Side-chain swaps in a minibinder against an Aeromonas glycoside hydrolase

The target is a glycoside hydrolase family protein from Aeromonas.

Target sequence: MTIDEMIRFEEGSKLSLYRCSENFWTIGIGYLVTRENCTRERAIKILDSKMGRSTGGSITHQEESMLFGVSMAEVTQGIKQGSFGGVYERLDKNRQMALVNMTYQLGVGGVSKFKKFIAALDRKDWVEASKQGFDSLWARQTPNRARRVMAIIKTGTLDSYK

Starting binder: MSLKELIDEAERIAKEKGEDMDLEDEMDLIYIYGLILMGKYYLGMGKYEKAKKRFRKAYELAMKRRESRKIFRELAEIFREINEILSR

This is the structural model for those sequences.
Amino acid sequence: MTIDEMIRFEEGSKLSLYRCSENFWTIGIGYLVTRENCTRERAIKILDSKMGRSTGGSITHQEESMLFGVSMAEVTQGIKQGSFGGVYERLDKNRQMALVNMTYQLGVGGVSKFKKFIAALDRKDWVEASKQGFDSLWARQTPNRARRVMAIIKTGTLDSYK
Amino acid sequence: MSLKELIDEAERIAKEKGEDMDLEDEMDLIYIYGLILMGKYYLGMGKYEKAKKRFRKAYELAMKRRESRKIFRELAEIFREINEILSR
Repeated sequence: MTIDEMIRFEEGSKLSLYRCSENFWTIGIGYLVTRENCTRERAIKILDSKMGRSTGGSITHQEESMLFGVSMAEVTQGIKQGSFGGVYERLDKNRQMALVNMTYQLGVGGVSKFKKFIAALDRKDWVEASKQGFDSLWARQTPNRARRVMAIIKTGTLDSYK
Repeated sequence: MSLKELIDEAERIAKEKGEDMDLEDEMDLIYIYGLILMGKYYLGMGKYEKAKKRFRKAYELAMKRRESRKIFRELAEIFREINEILSR
């Protein structure tokens, strides 16, 4: 399983503007259009600016793929520049994928608040890291995703996505 | 060429050359692919300078990765296409 396949599985594909679980204007494969609490009409204007055309609040599959590339670049750079970049770089590939998955959903700022989780990862205390990930609003709001991602953290395998 | 086809080709090259494809490779390929699509998008709109900017960034990232990764060296066909567009 590639990171592309994993994120597409978790985020789905929606070609029209929608509100994500955090109530932010979103489109495509979890692409954050704006955090601004605004009308759909204002969100369309923001989307139009990003796309360089009058979208009417909808994009094509090709535009979705384009925005997905941008999202992945932002996640990668954000992790490396953020407070847990060093921990991330020292992880194995599968646990790195777990952090990318979490960061795609929560943002770098959101994941950085998981202080005990990050500290456990830094010690390679996989059981404690999984426990700390489950002890969260995130795990309560998206229990199936948390279960899949924390299984990677605990075991170092992608078996939870098979 | 789709993103899936690009990633599958990169995995084939990795296997053939004895180089393990890591997460940075996958994420950089996704980004490069997105930049190429963005460049083509702007080109179709007649926004040549915006298109060129995206193609140049894709090229620069790919060239940087070629320094250490056989996967990126062997994907020369995608770089040749980018370079042809940039020379127009």

All structures and effects here are computed rather than measured, and real binding may differ.

Design 1. Q: Is predicted binding increased, decreased or unchanged by M27Q? A: Essentially unchanged, so the starting design remains the parent, the best so far. Met27, in the binder's second helix, rests against the target's Met72, Thr76 and Val100. Glutamine loses Val100 but keeps the others and hydrogen-bonds to Thr76, which may offset the lost nonpolar contact.

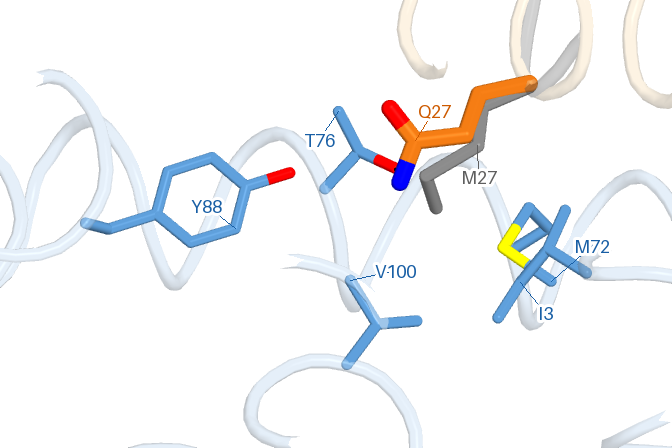
M27Q beside the target's Met72, Thr76 and Val100, with the old side chain gray, the new one orange and target residues blue. These views use one predicted model apiece and draw its polar contacts as dashes; the text counts only contacts that most of the models share.

Design 2. Q: True or false: E26Y makes the binder weaker. A: True, it is predicted to weaken, and the parent stays. Glu26, in the second helix, touches the target's Thr2, hydrogen-bonds to the backbone of Ile3 and forms a salt bridge with Lys93. Tyrosine lies against Thr2, Ile3 and Asp4 and hydrogen-bonds to Thr2 and Asp4, but gives up both the backbone bond and the bridge. Elsewhere, binder Tyr41 loses its hydrogen bond to target Arg53, and binder Arg65 nears the like-charged target Lys80.

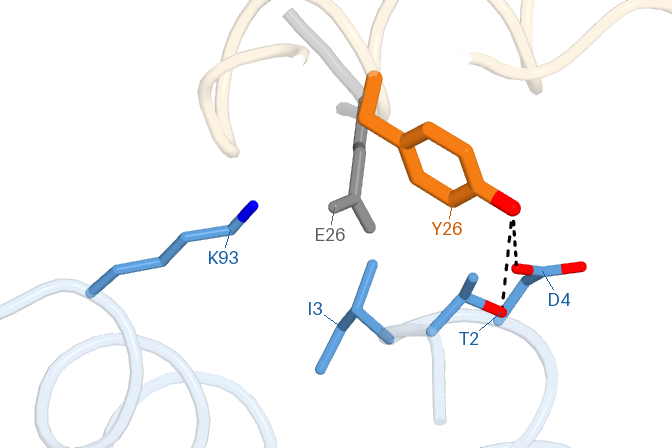
E26Y with the target's Thr2, Ile3, Asp4 and Lys93.

Design 3. Q: After I30L, how well should the binder bind? A: Far less well, by prediction, so the swap is dropped. Ile30, in the second helix, fits against the target's Asp4, Phe68 and Met72, whereas leucine reaches only Met72. Binder Tyr41 also loses its bond to target Arg53. Leucine is the same size but branches farther from the backbone, so shape probably matters here.

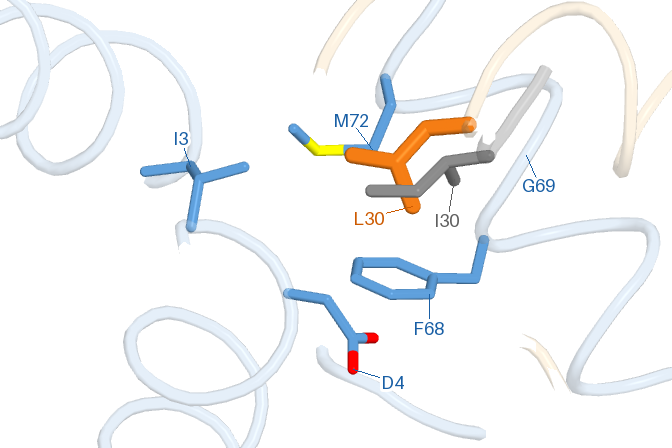
I30L with the target's Asp4, Phe68 and Met72.

Design 4. Q: What happens to binding when the binder carries L23K? A: Predicted binding deteriorates sharply, and the parent stays. Leu23, early in the second helix, nestles among the target's Ile3, Gln96 and Met97. The lysine variant cannot be placed reliably on the target, so its contacts are unknown. A positive charge plausibly suits neither this largely nonpolar patch nor the nearby target Lys93.

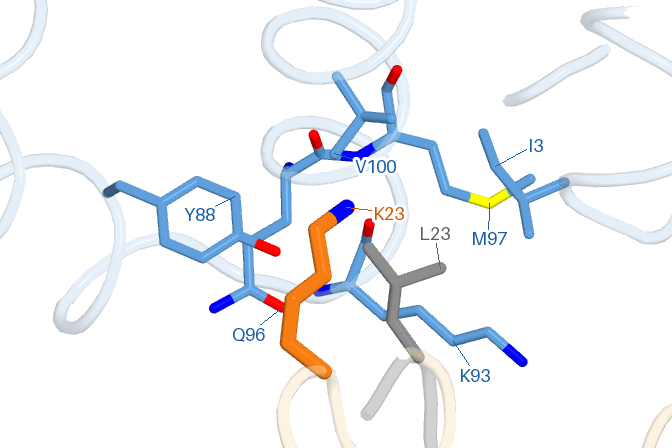
L23K overlaid on the parent's pose, with the target's Ile3, Lys93, Gln96 and Met97.

Design 5. Q: Is the E26F variant a weaker or stronger partner? A: Weaker, the prediction suggests, and it is set aside. Phenylalanine covers the target's Thr2, Ile3 and Asp4, but its ring cannot replace glutamate's bond to the Ile3 backbone or its bridge to Lys93. A new salt bridge from binder Lys17 to target Asp4 apparently does not compensate.

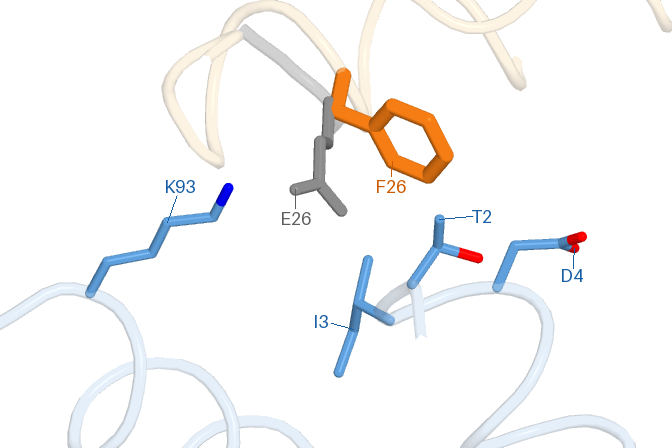
E26F with the target's Thr2, Ile3, Asp4 and Lys93.

Design 6. Q: Does E11Q raise predicted binding, lower it or leave it unchanged? A: It leaves it about the same, and the parent stands. Glu11, in the binder's first helix, only grazes the target's Thr2, as does glutamine. This peripheral charge seems to matter little.

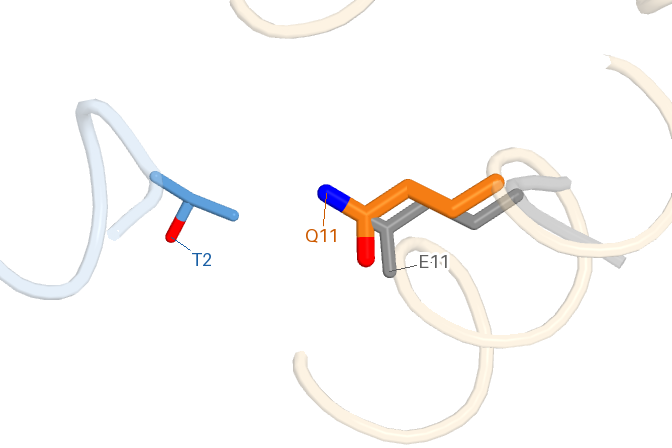
E11Q with the target's Thr2.

Design 7. Q: True or false: E16M weakens binding. A: False, it is predicted to become much stronger, and this design is the new parent. Position 16 lies in the loop after the binder's first helix, where neither glutamate nor methionine holds a steady contact with the target. The only contact change is that binder Glu26 stops resting on target Thr2, so the contacts do not explain the gain.

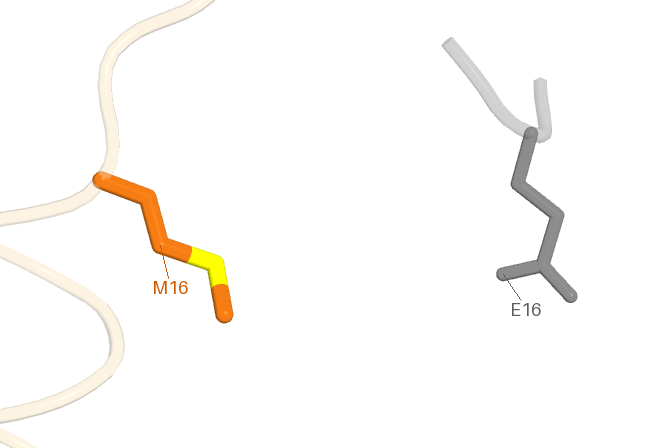
E16M with the two binders superimposed and no target residue near enough to draw.

Design 8. Q: With M38I, how well does the binder bind? A: Less well than the parent, in the prediction, so Met38 stays. This second-helix methionine leans on the target's Met66, and isoleucine adds Gln62 and Glu63. Binder Tyr31 and Tyr41 gain target Val70 and Thr60 respectively. However, binder Leu37 leaves Met66, and Tyr41 loses its hydrogen bonds to the target's Met51 backbone and Glu63. The stiffer, branched side chain may unsettle its neighbours.

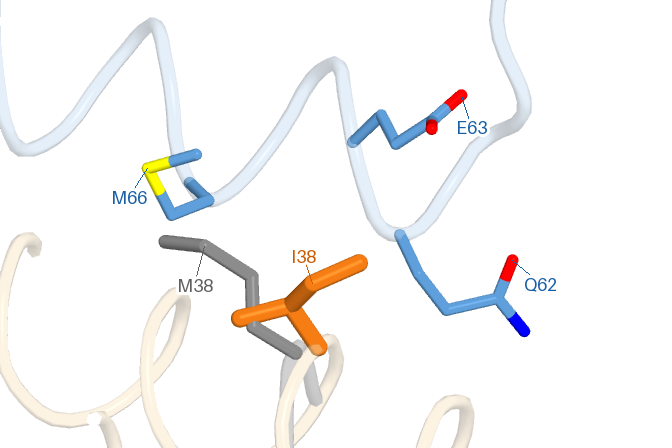
M38I with the target's Gln62, Glu63 and Met66.

Design 9. Q: What does K47A do to binding? A: Predicted binding stays level, and the parent is kept. Lys47, in a binder loop, just brushes the target's Gly52, and alanine makes no lasting contact. There was probably little to lose.

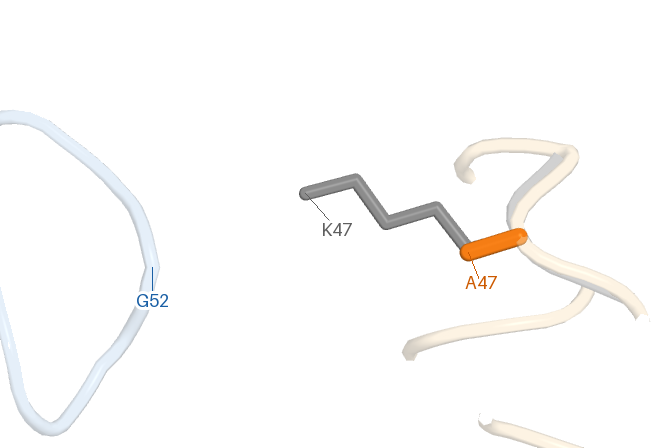
K47A with the target's Gly52.

Design 10. Q: Does E26Q make a weaker or stronger partner? A: Stronger, by prediction, and it becomes the parent, carrying Met16 along. Glutamine gives up glutamate's salt bridge to the target's Lys93, but keeps the hydrogen bond to the Ile3 backbone and settles against Thr2 and Ile3. Both aromatic swaps lacked that bond, so it seems to matter more than the charge.

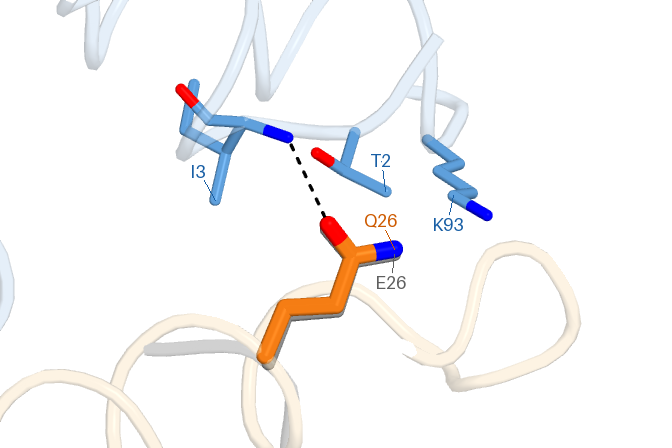
E26Q with the target's Thr2, Ile3 and Lys93.

Design 11. Q: Is binding increased, decreased or unchanged by L37Q? A: Decreased, as computed, so Leu37 stays. This second-helix leucine sits on the target's Ser65 and Met66, and glutamine trades Met66 for Gln62. Binder Met38 also loses target Val70, and binder Tyr41 lets go of target Met51. Binder Glu19 gains bonds to the target's Met1 and Lys93, yet the net loss suggests that the Met66 patch prefers a nonpolar partner.

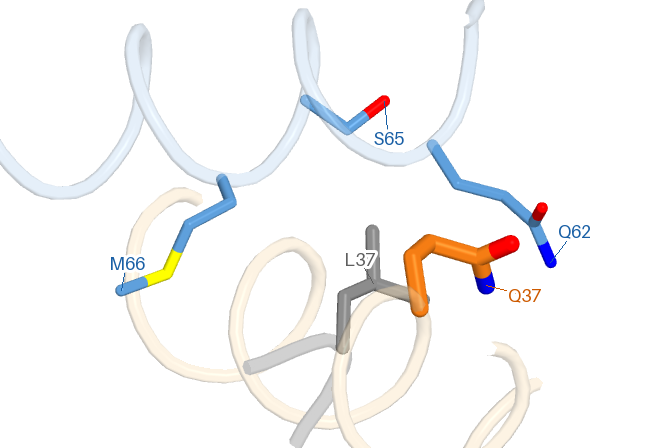
L37Q with the target's Gln62, Ser65 and Met66.

Design 12. Q: True or false: Y33T makes the binder weaker. A: True, it is expected to weaken, and the swap is discarded. In the parent, Tyr33 extends from the second helix to the target's Ser65. Threonine keeps no steady contact, probably because it is too short, and it also tends to suit helices less well.

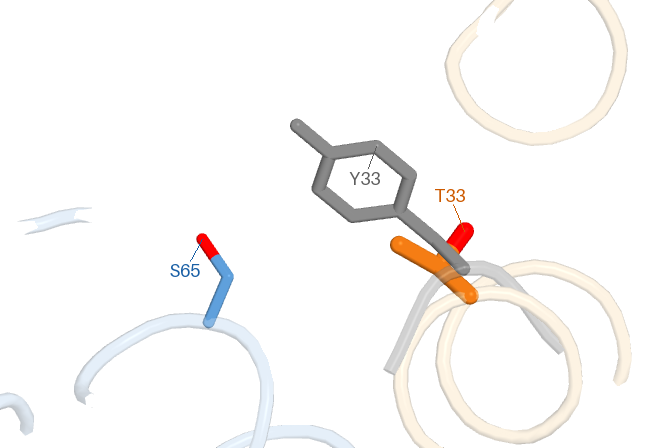
Y33T with the target's Ser65.

Design 13. Q: After E24D, how well should the binder bind? A: About as well as before, by prediction, and the parent stays. Glu24, in the second helix, forms a salt bridge with the target's Lys80. The shorter aspartate loses it and only skims Tyr88, while binder Met27 slips off target Thr76. The bridge appears dispensable.

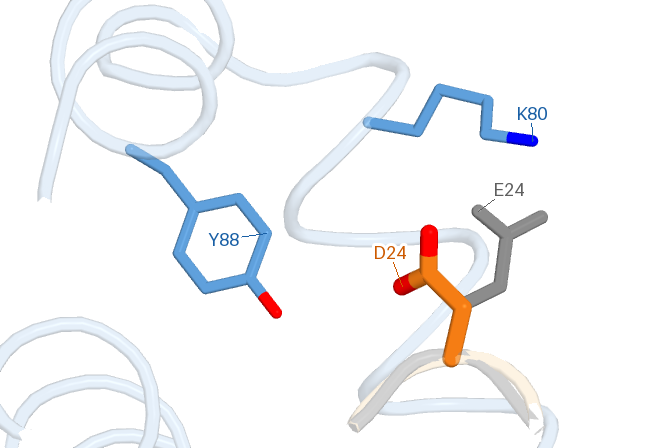
E24D with the target's Lys80 and Tyr88.

Design 14. Q: What happens to binding with D20E? A: Modelled binding holds level, so Asp20 stays. Neither acid in this binder loop engages the target steadily, and the swap adds length while preserving the charge.

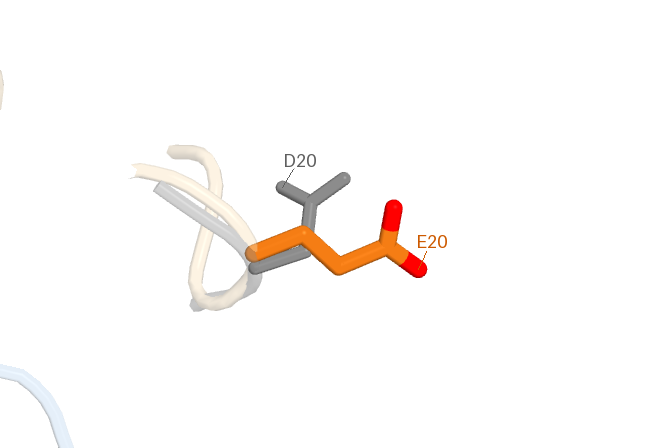
D20E, with no target residue near enough to draw.

Design 15. Q: Is the L23V variant a weaker or stronger partner? A: Apparently neither, in the prediction, and the parent is kept. The smaller valine gives up leucine's contacts with the target's Ile3, Gln96 and Met97 and touches Lys93 instead. Binder Glu19 gains hydrogen bonds involving target Met1 and Lys93, which may compensate. Set beside L23K, this suggests that a smaller nonpolar residue is tolerated where a long, charged one is not.

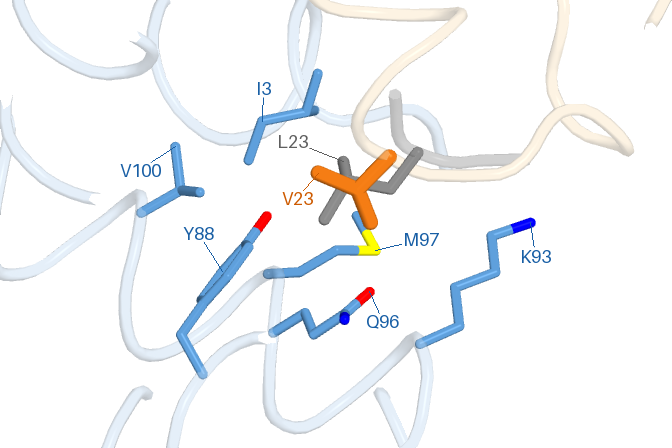
L23V with the target's Ile3, Lys93, Gln96 and Met97.

Design 16. Q: Does K47H increase binding, decrease it or leave it unchanged? A: Predicted binding is about unchanged, so Lys47 stays. Histidine, like alanine, loses lysine's faint touch on the target's Gly52. This loop position seems undemanding.

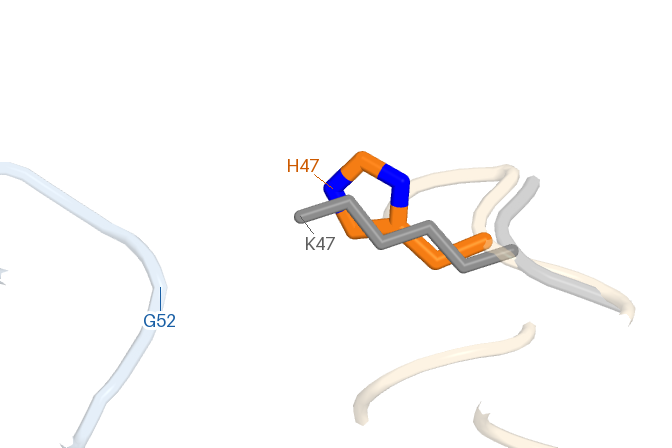
K47H with the target's Gly52.

Design 17. Q: True or false: Q26V weakens the binder. A: True, it is predicted to become far weaker, and Gln26 stays. Valine still touches the target's Ile3 but loses Thr2 and the hydrogen bond to the Ile3 backbone. Every residue tried here that lacks this bond fares worse than its parent, which points to the bond as an anchor.

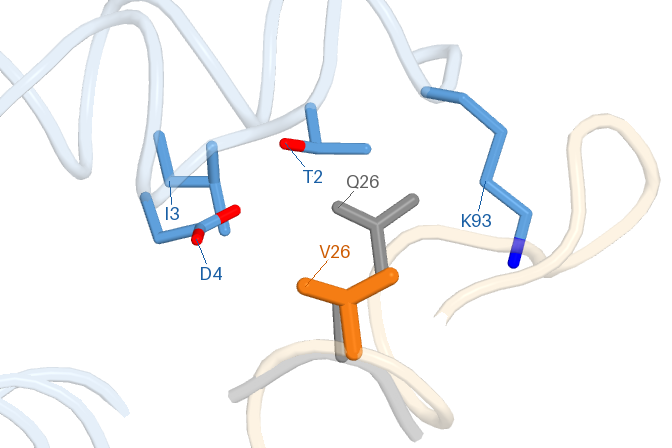
Q26V with the target's Thr2, Ile3, Asp4 and Lys93.

Design 18. Q: After E74K, how well does the binder bind? A: About as well as before, as computed, and the parent stands. Position 74, in the binder's fourth helix, has no steady target contact with either charge. Binder Glu19 gains a hydrogen bond to the target's Met1 backbone, without evident benefit.

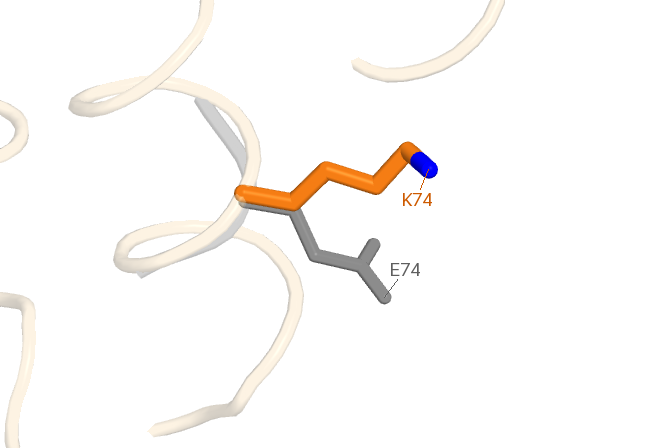
E74K, with no target residue near enough to draw.

The best design overall is design 10, which carries E16M and E26Q. It is predicted to bind far better than the starting design, and its interface is modelled with confidence.

Final binder: MSLKELIDEAERIAKMKGEDMDLEDQMDLIYIYGLILMGKYYLGMGKYEKAKKRFRKAYELAMKRRESRKIFRELAEIFREINEILSR

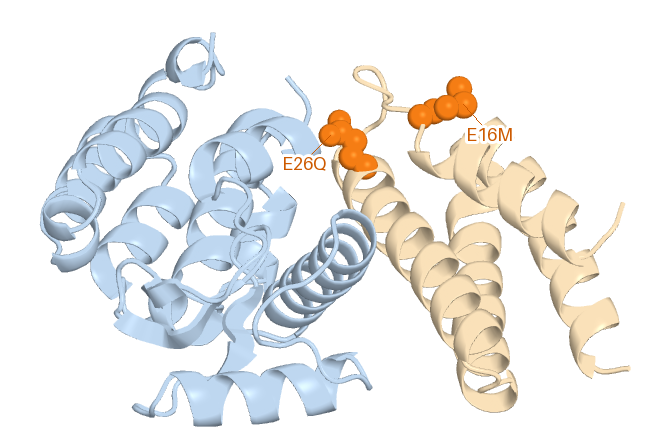
The final complex, with the target pale blue, the binder pale orange and the side chains that differ from the start as orange spheres.

What, then, does this target want? The predictions favor an interface carried by the binder's second helix. At position 26 they prefer a polar side chain that bonds to the target's Ile3 backbone, with glutamine ahead of glutamate, and they disfavor aromatic rings and valine. Position 30 needs a close nonpolar fit to target Phe68 and Met72, which isoleucine gives and leucine does not. Position 23 takes leucine or valine, but lysine should be avoided.

Farther along, the predictions favor the long reach of Tyr33 to target Ser65, and nonpolar Leu37 and flexible Met38 against target Met66. Binder Tyr41 is never swapped, but its bonds to target Met51 and Glu63 look worth protecting. Methionine at binder position 16 is strongly favored, for reasons the contacts do not reveal. Binder positions 11, 20, 24, 27, 47 and 74 tolerate the swaps tried, and the salt bridges to target Lys80 and Lys93 appear optional.